Engineer: The target is a GH18 domain-containing protein from Arthropoda, possibly just one domain of it: MCSCDNTNLNHVLGIPFYGRTFTLATPQNNSFNAPTTGPGGAGPYTRSIGHLGYNEICENKSWDTKCCDKRMAPYAVNGNQWVGYDNEQSIKAKVEFIKSKGLGGAMVWAIETDDFRDVCGSGKYPLLNAINNALKG

The starting design is a nanobody, numbered sequentially along the chain: QVQLVESGGGLVQAGGSLRLSCAASGSTLSDYEVGWYRQAPGKERELVAAINPDGSLRYYADSVKGRFTISRDNAKNTVYLQMNSLKPEDTAVYYCAAHRPFSYYAYWGQGTQVTVSS

Co-folded model of the target and the binder:
Amino acid sequence: MCSCDNTNLNHVLGIPFYGRTFTLATPQNNSFNAPTTGPGGAGPYTRSIGHLGYNEICENKSWDTKCCDKRMAPYAVNGNQWVGYDNEQSIKAKVEFIKSKGLGGAMVWAIETDDFRDVCGSGKYPLLNAINNALKG
Amino acid sequence: QVQLVESGGGLVQAGGSLRLSCAASGSTLSDYEVGWYRQAPGKERELVAAINPDGSLRYYADSVKGRFTISRDNAKNTVYLQMNSLKPEDTAVYYCAAHRPFSYYAYWGQGTQVTVSS
């Protein structure tokens, strides 16, 4: 998972609420780090090749979702399409990391790609809420 | 490219109100998500409120719901945070941040101090 930010505010870790998509070279070889031939297709709301919002992933039941073991790096597979993203559990781990290393906090983008309509059943804004809950506790 | 300047902070009694402004120059904010963050001494920076580019979606942290309102005026290239019913716990430096979807960069202001006395 990659985050980029302007560090003039020192040690703030960016948490995107969207995944990066890739087209698998061989659909049967779909593990984390499987070979790819290029970016994945665009989603219906974000319409950006190589990206899917969390909302686009969680509401589309064709995605076979998986969670990495020790990396806490969720991914999903749909035919030759692959997406790496963050969910509530991986976000909790990232915020706990931020707190344990004394980083300045978390920055988020974008609220439009969280499940703001609660289509996926975990309440509205589940990723934002996961960040705020982990920062409290 | 985009430069953000916060204003409107200051010292206020508990129960009072302040309106923060985040004015942008160098480029328009109309395509940007803008968030207000705050950081008290010894604590992590936390998202307080955020607003999407056209203003149709707004998020508030639970600690400020019902008391704070985020808004934007794209014609004035400015995002606002109206803070009502202020509490000592709201004391912090408040920052605005702006980013486009899927960009590698976010722009931050230098912050404005809000101090709420009992």

Analyst: All the structures and binding outcomes here come from computation, and none is measured.

Engineer: The first step is E33D, in CDR1. The binder's Glu33 rests against the target's Ala110 and Ile111 and hydrogen-bonds to the Ile111 backbone. Does this swap improve the fit?

Analyst: No, predicted binding worsens, so the starting design remains the parent, the one we build on. Asp33 keeps the hydrogen bond and its contact with Ile111, which the binder's Leu57 now reaches too. But it loses Ala110, and its carboxylate sits near the target's Glu112. The shorter side chain probably gives up packing while bringing like charges together.

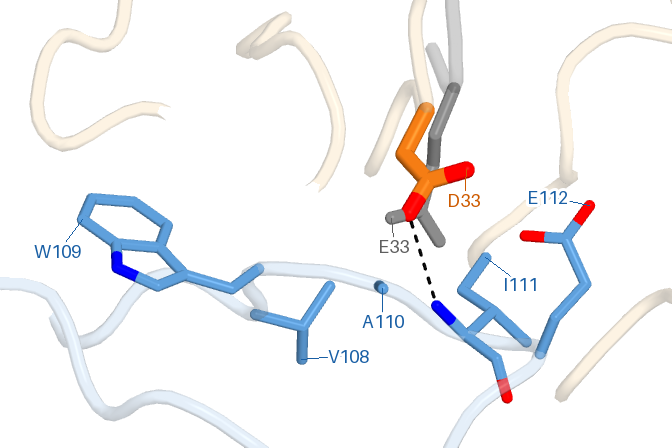
E33D beside the target's Ala110, Ile111 and Glu112, with the old side chain in gray, the new one in orange and target residues in blue. Throughout, dashed lines are the polar contacts of just the one model drawn; only those that persist from model to model count as bonds in the text.

Engineer: In CDR3, His99 lies against Met107 and Trp109 on a target strand and hydrogen-bonds to the backbone of Val108 between them. What's the binding outcome of H99N?

Analyst: No meaningful shift is predicted, and the parent stays. Asn99 still meets Met107 and Trp109 but lacks the hydrogen bond. That suggests the bond adds little, perhaps because it only replaces one the group would otherwise make with water.

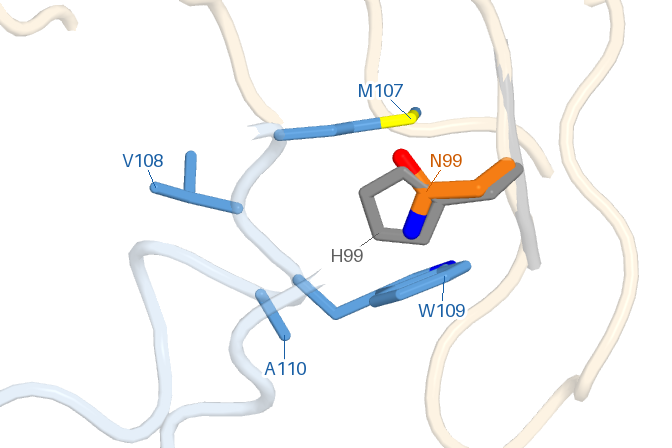
H99N with the target's Met107, Val108, Trp109 and Ala110.

Engineer: Pro53, in CDR2, only grazes the target's Glu112. How should P53D rank against the parent?

Analyst: Far below it in predicted binding, so we keep proline. The variant has no reliable placement on the target, which leaves no new contacts to read. An acid next to Glu112 could be repelled, and losing proline's rigid ring could loosen the loop. This swap can't separate the two.

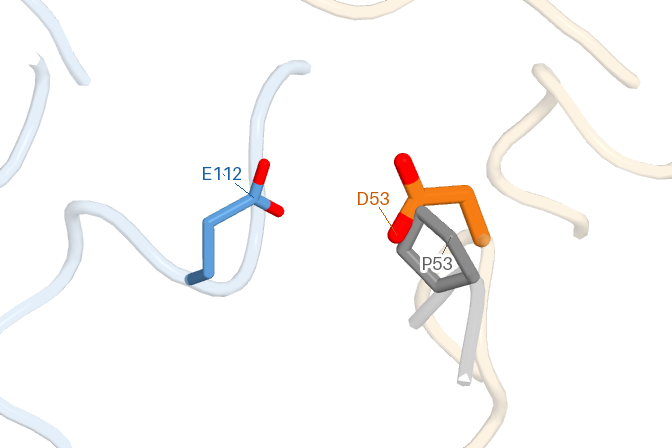
P53D near the target's Glu112.

Engineer: Phe102, in CDR3, nestles among the target's Tyr18, Thr46, Ser48 and His51. Does F102V improve complementarity?

Analyst: No, modelled binding is weaker, and Phe102 stays. Val102 makes no consistent contact with the target, and the binder's Trp108 also loses touch with the target's Leu9. Valine is hydrophobic too, but it is probably too short to span the surface that the flat ring covers.

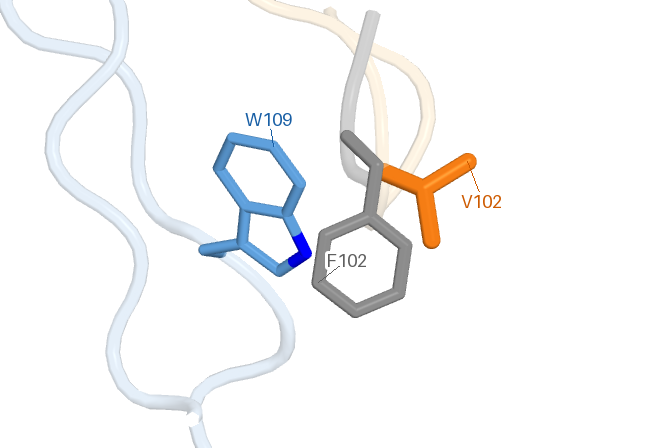
F102V near the target's Trp109, with the old binder laid onto the new pose.

Engineer: And the outcome of F102A, which leaves just a methyl group in place of the side chain touching Tyr18, Thr46, Ser48 and His51?

Analyst: A predicted reduction, so the parent is unchanged. This time the binding arrangement itself is uncertain. Together with valine, the result suggests that the phenyl ring anchors CDR3 here and that small nonpolar groups can't stand in for it.

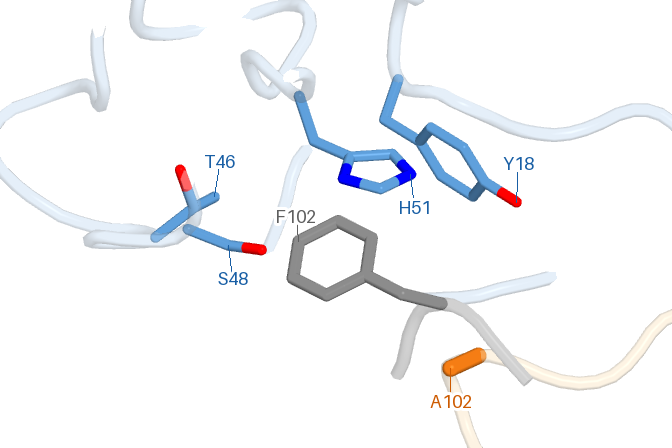
F102A with the target's Tyr18, Thr46, Ser48 and His51.

Engineer: Ala97, at the base of CDR3, makes light contact with the target's Met107. Where does A97Y rank?

Analyst: Below the parent, by prediction, and we don't carry it forward. No trustworthy arrangement emerges for the complex. The binder's Tyr37, His99, Ala106 and Trp108 already surround Met107, so there may be no room for another ring. Light contact needn't mean empty space.

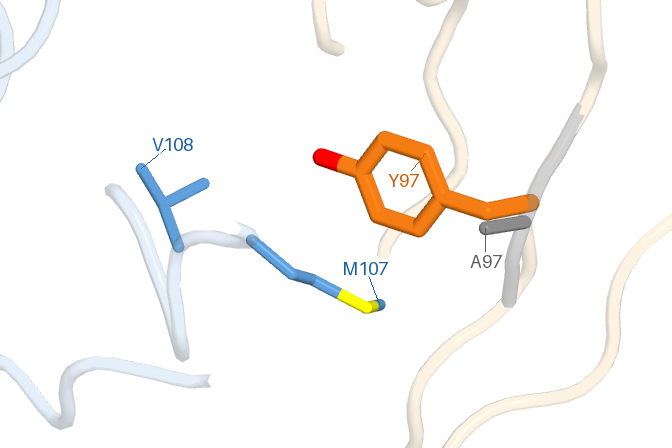
A97Y beside the target's Met107 and Val108.

Engineer: Ser103, in CDR3, just brushes the target's Tyr18 and Trp109. Does S103G improve the fit?

Analyst: Yes, predicted binding improves, and this variant becomes the parent. Gly103 is still only marginally in contact with those residues, so the changes are elsewhere. The backbone of the binder's Arg100 gains a hydrogen bond to the target's Trp109, and the binder's Leu57 reaches the target's Ile111. Glycine allows backbone angles that other residues disfavor, which may let CDR3 settle more closely against the strand.

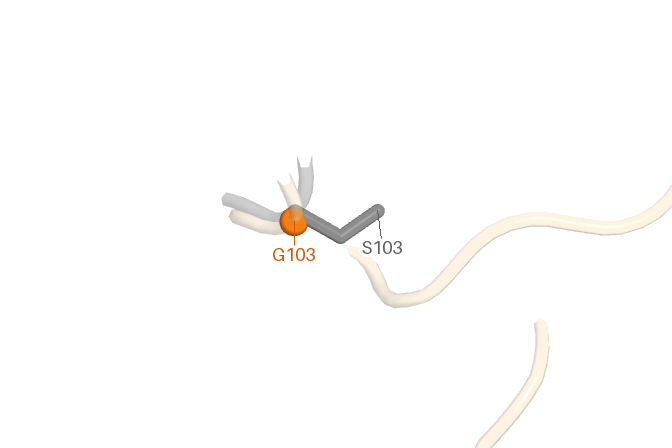
S103G, with no target residue close enough to be drawn.

Engineer: In this parent, His99 touches the target's Met107 and Trp109, with hydrogen bonds to Trp109 and the Val108 backbone. What's the outcome of H99M?

Analyst: A large predicted improvement, so the new parent carries both S103G and H99M. Met99 lies against Met107 and Trp109 without either hydrogen bond. The binder's Glu33 gains contact with Trp109, and its Asn52 with Ile111 and Glu112. Meanwhile, its Arg45, Leu47 and Ala50 ease away from the target's Val12, Val108 and Ile111, respectively.

A flexible, nonpolar side chain probably suits a methionine and a tryptophan better than a polar one does. That fits the asparagine result, where dropping a hydrogen bond but staying polar makes no real difference, although that swap has a different parent.

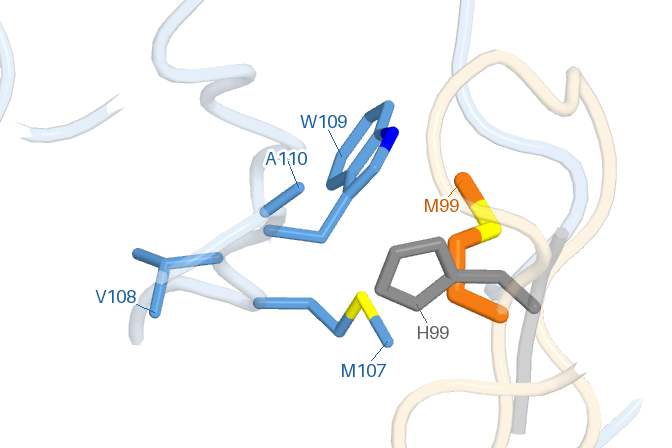
H99M with the target's Met107, Val108, Trp109 and Ala110.

Engineer: Phe102 still sits against the target's Tyr18, Thr46, Ser48 and His51. How should F102Y, which adds a hydroxyl to the ring, rank against the parent?

Analyst: Far below it in the predictions, so we keep phenylalanine. The variant can't be placed with any certainty. The hydroxyl may crowd the site or be buried without a partner. With valine and alanine also faring worse, the site seems to need a full ring with a nonpolar tip.

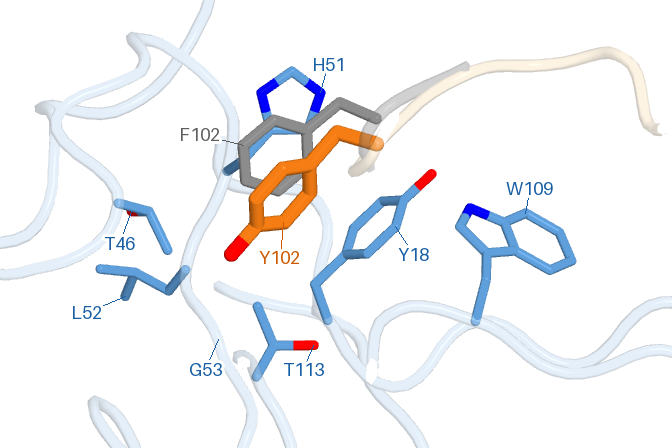
F102Y laid onto the earlier design's pose, with target residues including Tyr18, Thr46, His51 and Trp109.

Engineer: Glu33 now touches the target's Trp109, Ala110 and Ile111 and retains its hydrogen bond to the Ile111 backbone. Does E33Y improve complementarity?

Analyst: No, predicted binding worsens sharply, and Glu33 stays. There is no dependable structure to inspect, but a rigid ring is unlikely to reproduce both the packing and the hydrogen bond. Aspartate is shorter and tyrosine bulkier, so glutamate's reach and slim shape may be what this spot needs.

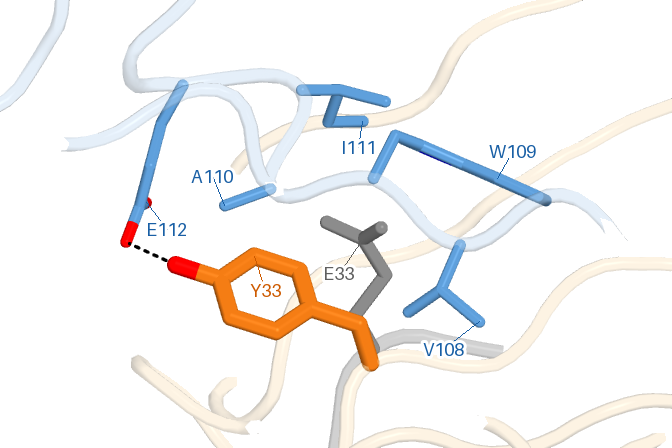
E33Y beside the target's strand and helix residues from Val108 to Glu112.

Engineer: Ala50, in CDR2, is only just in contact with the target's Ile111. What's the outcome of A50K?

Analyst: A large predicted reduction, so the parent stands. The complex has no well-defined arrangement. Lysine would probably push a long, charged side chain into a tight hydrophobic area, where shedding its water is costly.

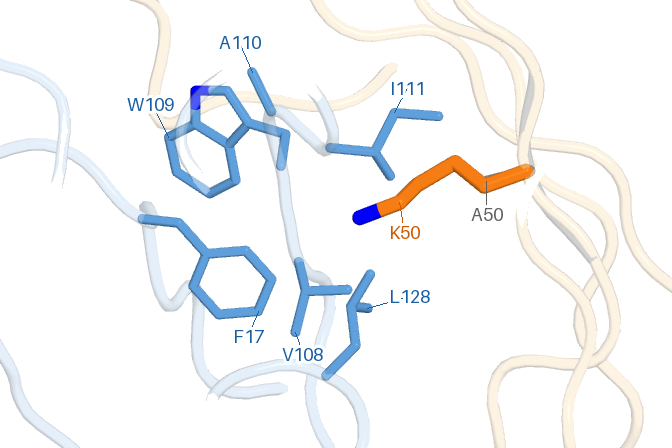
A50K laid onto the earlier design's pose, with target residues including Phe17, Val108, Ile111 and Leu128.

Engineer: A50Y puts an uncharged ring where that same alanine skims Ile111. How does it rank?

Analyst: Also far below the parent in modelled binding, again with an uncertain placement, so Ala50 stays. Charge can't explain both results. Size is the more likely shared cause, with either side chain holding the binder away from Ile111.

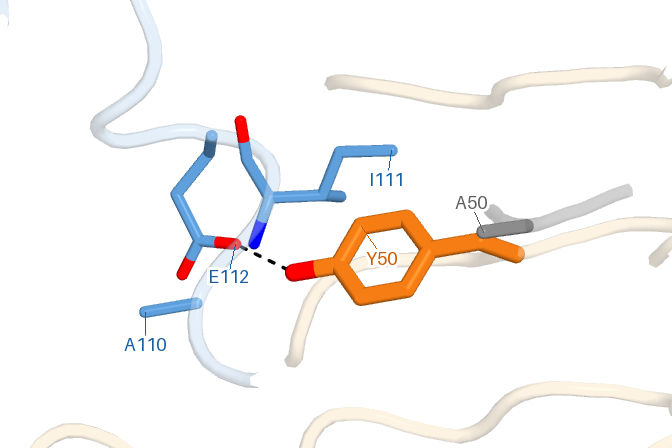
A50Y near the target's Ala110, Ile111 and Glu112.

Engineer: Gly103 sits at the edge of contact with the target's Tyr18 and Trp109. Does G103V improve the fit?

Analyst: No, binding is predicted to be much worse, and we keep glycine. Val103 finds no lasting contact with the target, and the binder's Glu33 loses Trp109. The binder's Arg45, Ala50 and Tyr104 gain contact with the target's Val12, Ile111 and Tyr18, respectively, but apparently that doesn't compensate. Glycine outperforms both serine and valine, which points to backbone freedom as the need here. Branched valine would restrict it especially.

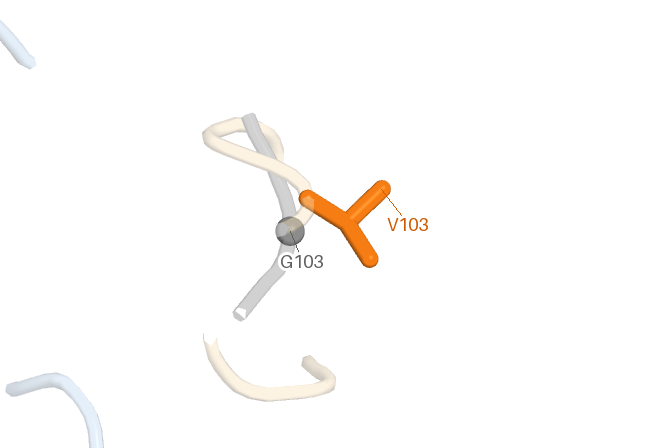
G103V, with no target residue near enough to appear.

Engineer: Leu57, in CDR2, lies across the target's Ile111, Glu112 and Phe116. What's the outcome of L57E?

Analyst: A large drop in predicted binding, so Leu57 stays. Glu57 keeps contact with Phe116 and forms a hydrogen bond to the target's Tyr125, but loses Ile111 and Glu112. The new bond probably can't repay the lost hydrophobic packing, and the negative charge may be unwelcome near Glu112.

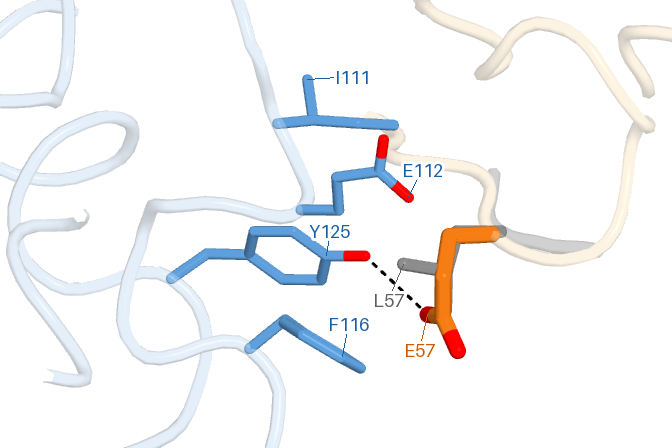
L57E with the target's Ile111, Glu112, Phe116 and Tyr125.

Engineer: Ala106, in CDR3, rests against the target's Met107. How should A106I rank against the parent?

Analyst: Far below it by prediction, so the parent is unchanged. The variant's position on the target is unresolved. Isoleucine's chemistry should suit methionine, so the likely problem is its bulk in a crowded spot, or the effect of its branching on the loop.

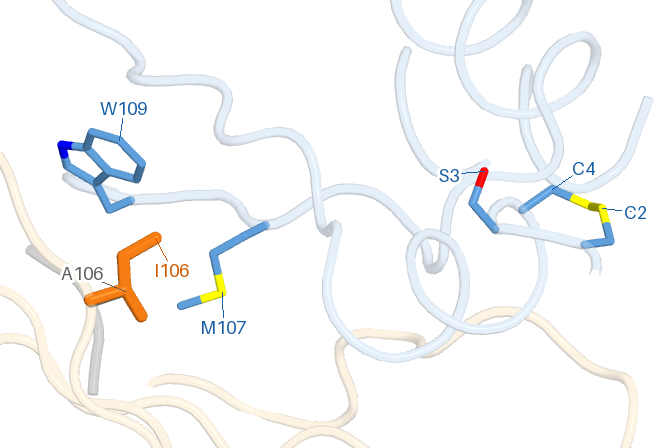
A106I with the target's Met107, Trp109, Cys2, Ser3 and Cys4.

Engineer: Which design comes out best overall?

Analyst: The one carrying S103G and H99M. It ranks far above the start in predicted binding, and its interface is modelled with confidence. Its sequence is: QVQLVESGGGLVQAGGSLRLSCAASGSTLSDYEVGWYRQAPGKERELVAAINPDGSLRYYADSVKGRFTISRDNAKNTVYLQMNSLKPEDTAVYYCAAMRPFGYYAYWGQGTQVTVSS

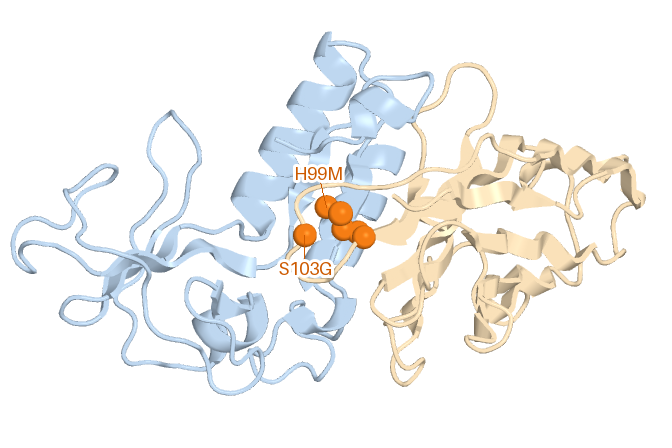
The whole final complex, with the target in pale blue, the binder in pale orange and the side chains that differ from the start as orange spheres.

Engineer: So what does this target want from a binder?

Analyst: The predictions favor a close fit along the target's stretch from Met107 to Glu112. On the binder, that means flexible, nonpolar Met99 against Met107 and Trp109, Glu33 reaching the Ile111 backbone, and hydrophobic Leu57 over Ile111 and Phe116. They also favor Phe102's plain ring against the target's Tyr18, Thr46, Ser48 and His51, followed by Gly103, which probably frees the loop.

In the final model, the binder's Tyr37, Arg45, Asn52 and Pro101 hydrogen-bond to the target's Val108, Gly104, Glu112 and Trp109, respectively, and its Tyr59 bonds to Asn129 and Asn132. The binder's Glu44 and Trp108 add packing. No swap tests those positions.

The predictions disfavor bulk at the binder's Ala50, Ala97 and Ala106, a branched residue at 103, and shrinking or hydroxylating Phe102. They also disfavor new acids at 53 or 57, and a shorter acid or a ring at 33, all near the target's Glu112. At the positions tested, they tend to reward well-fitted nonpolar contact more than side-chain hydrogen bonds.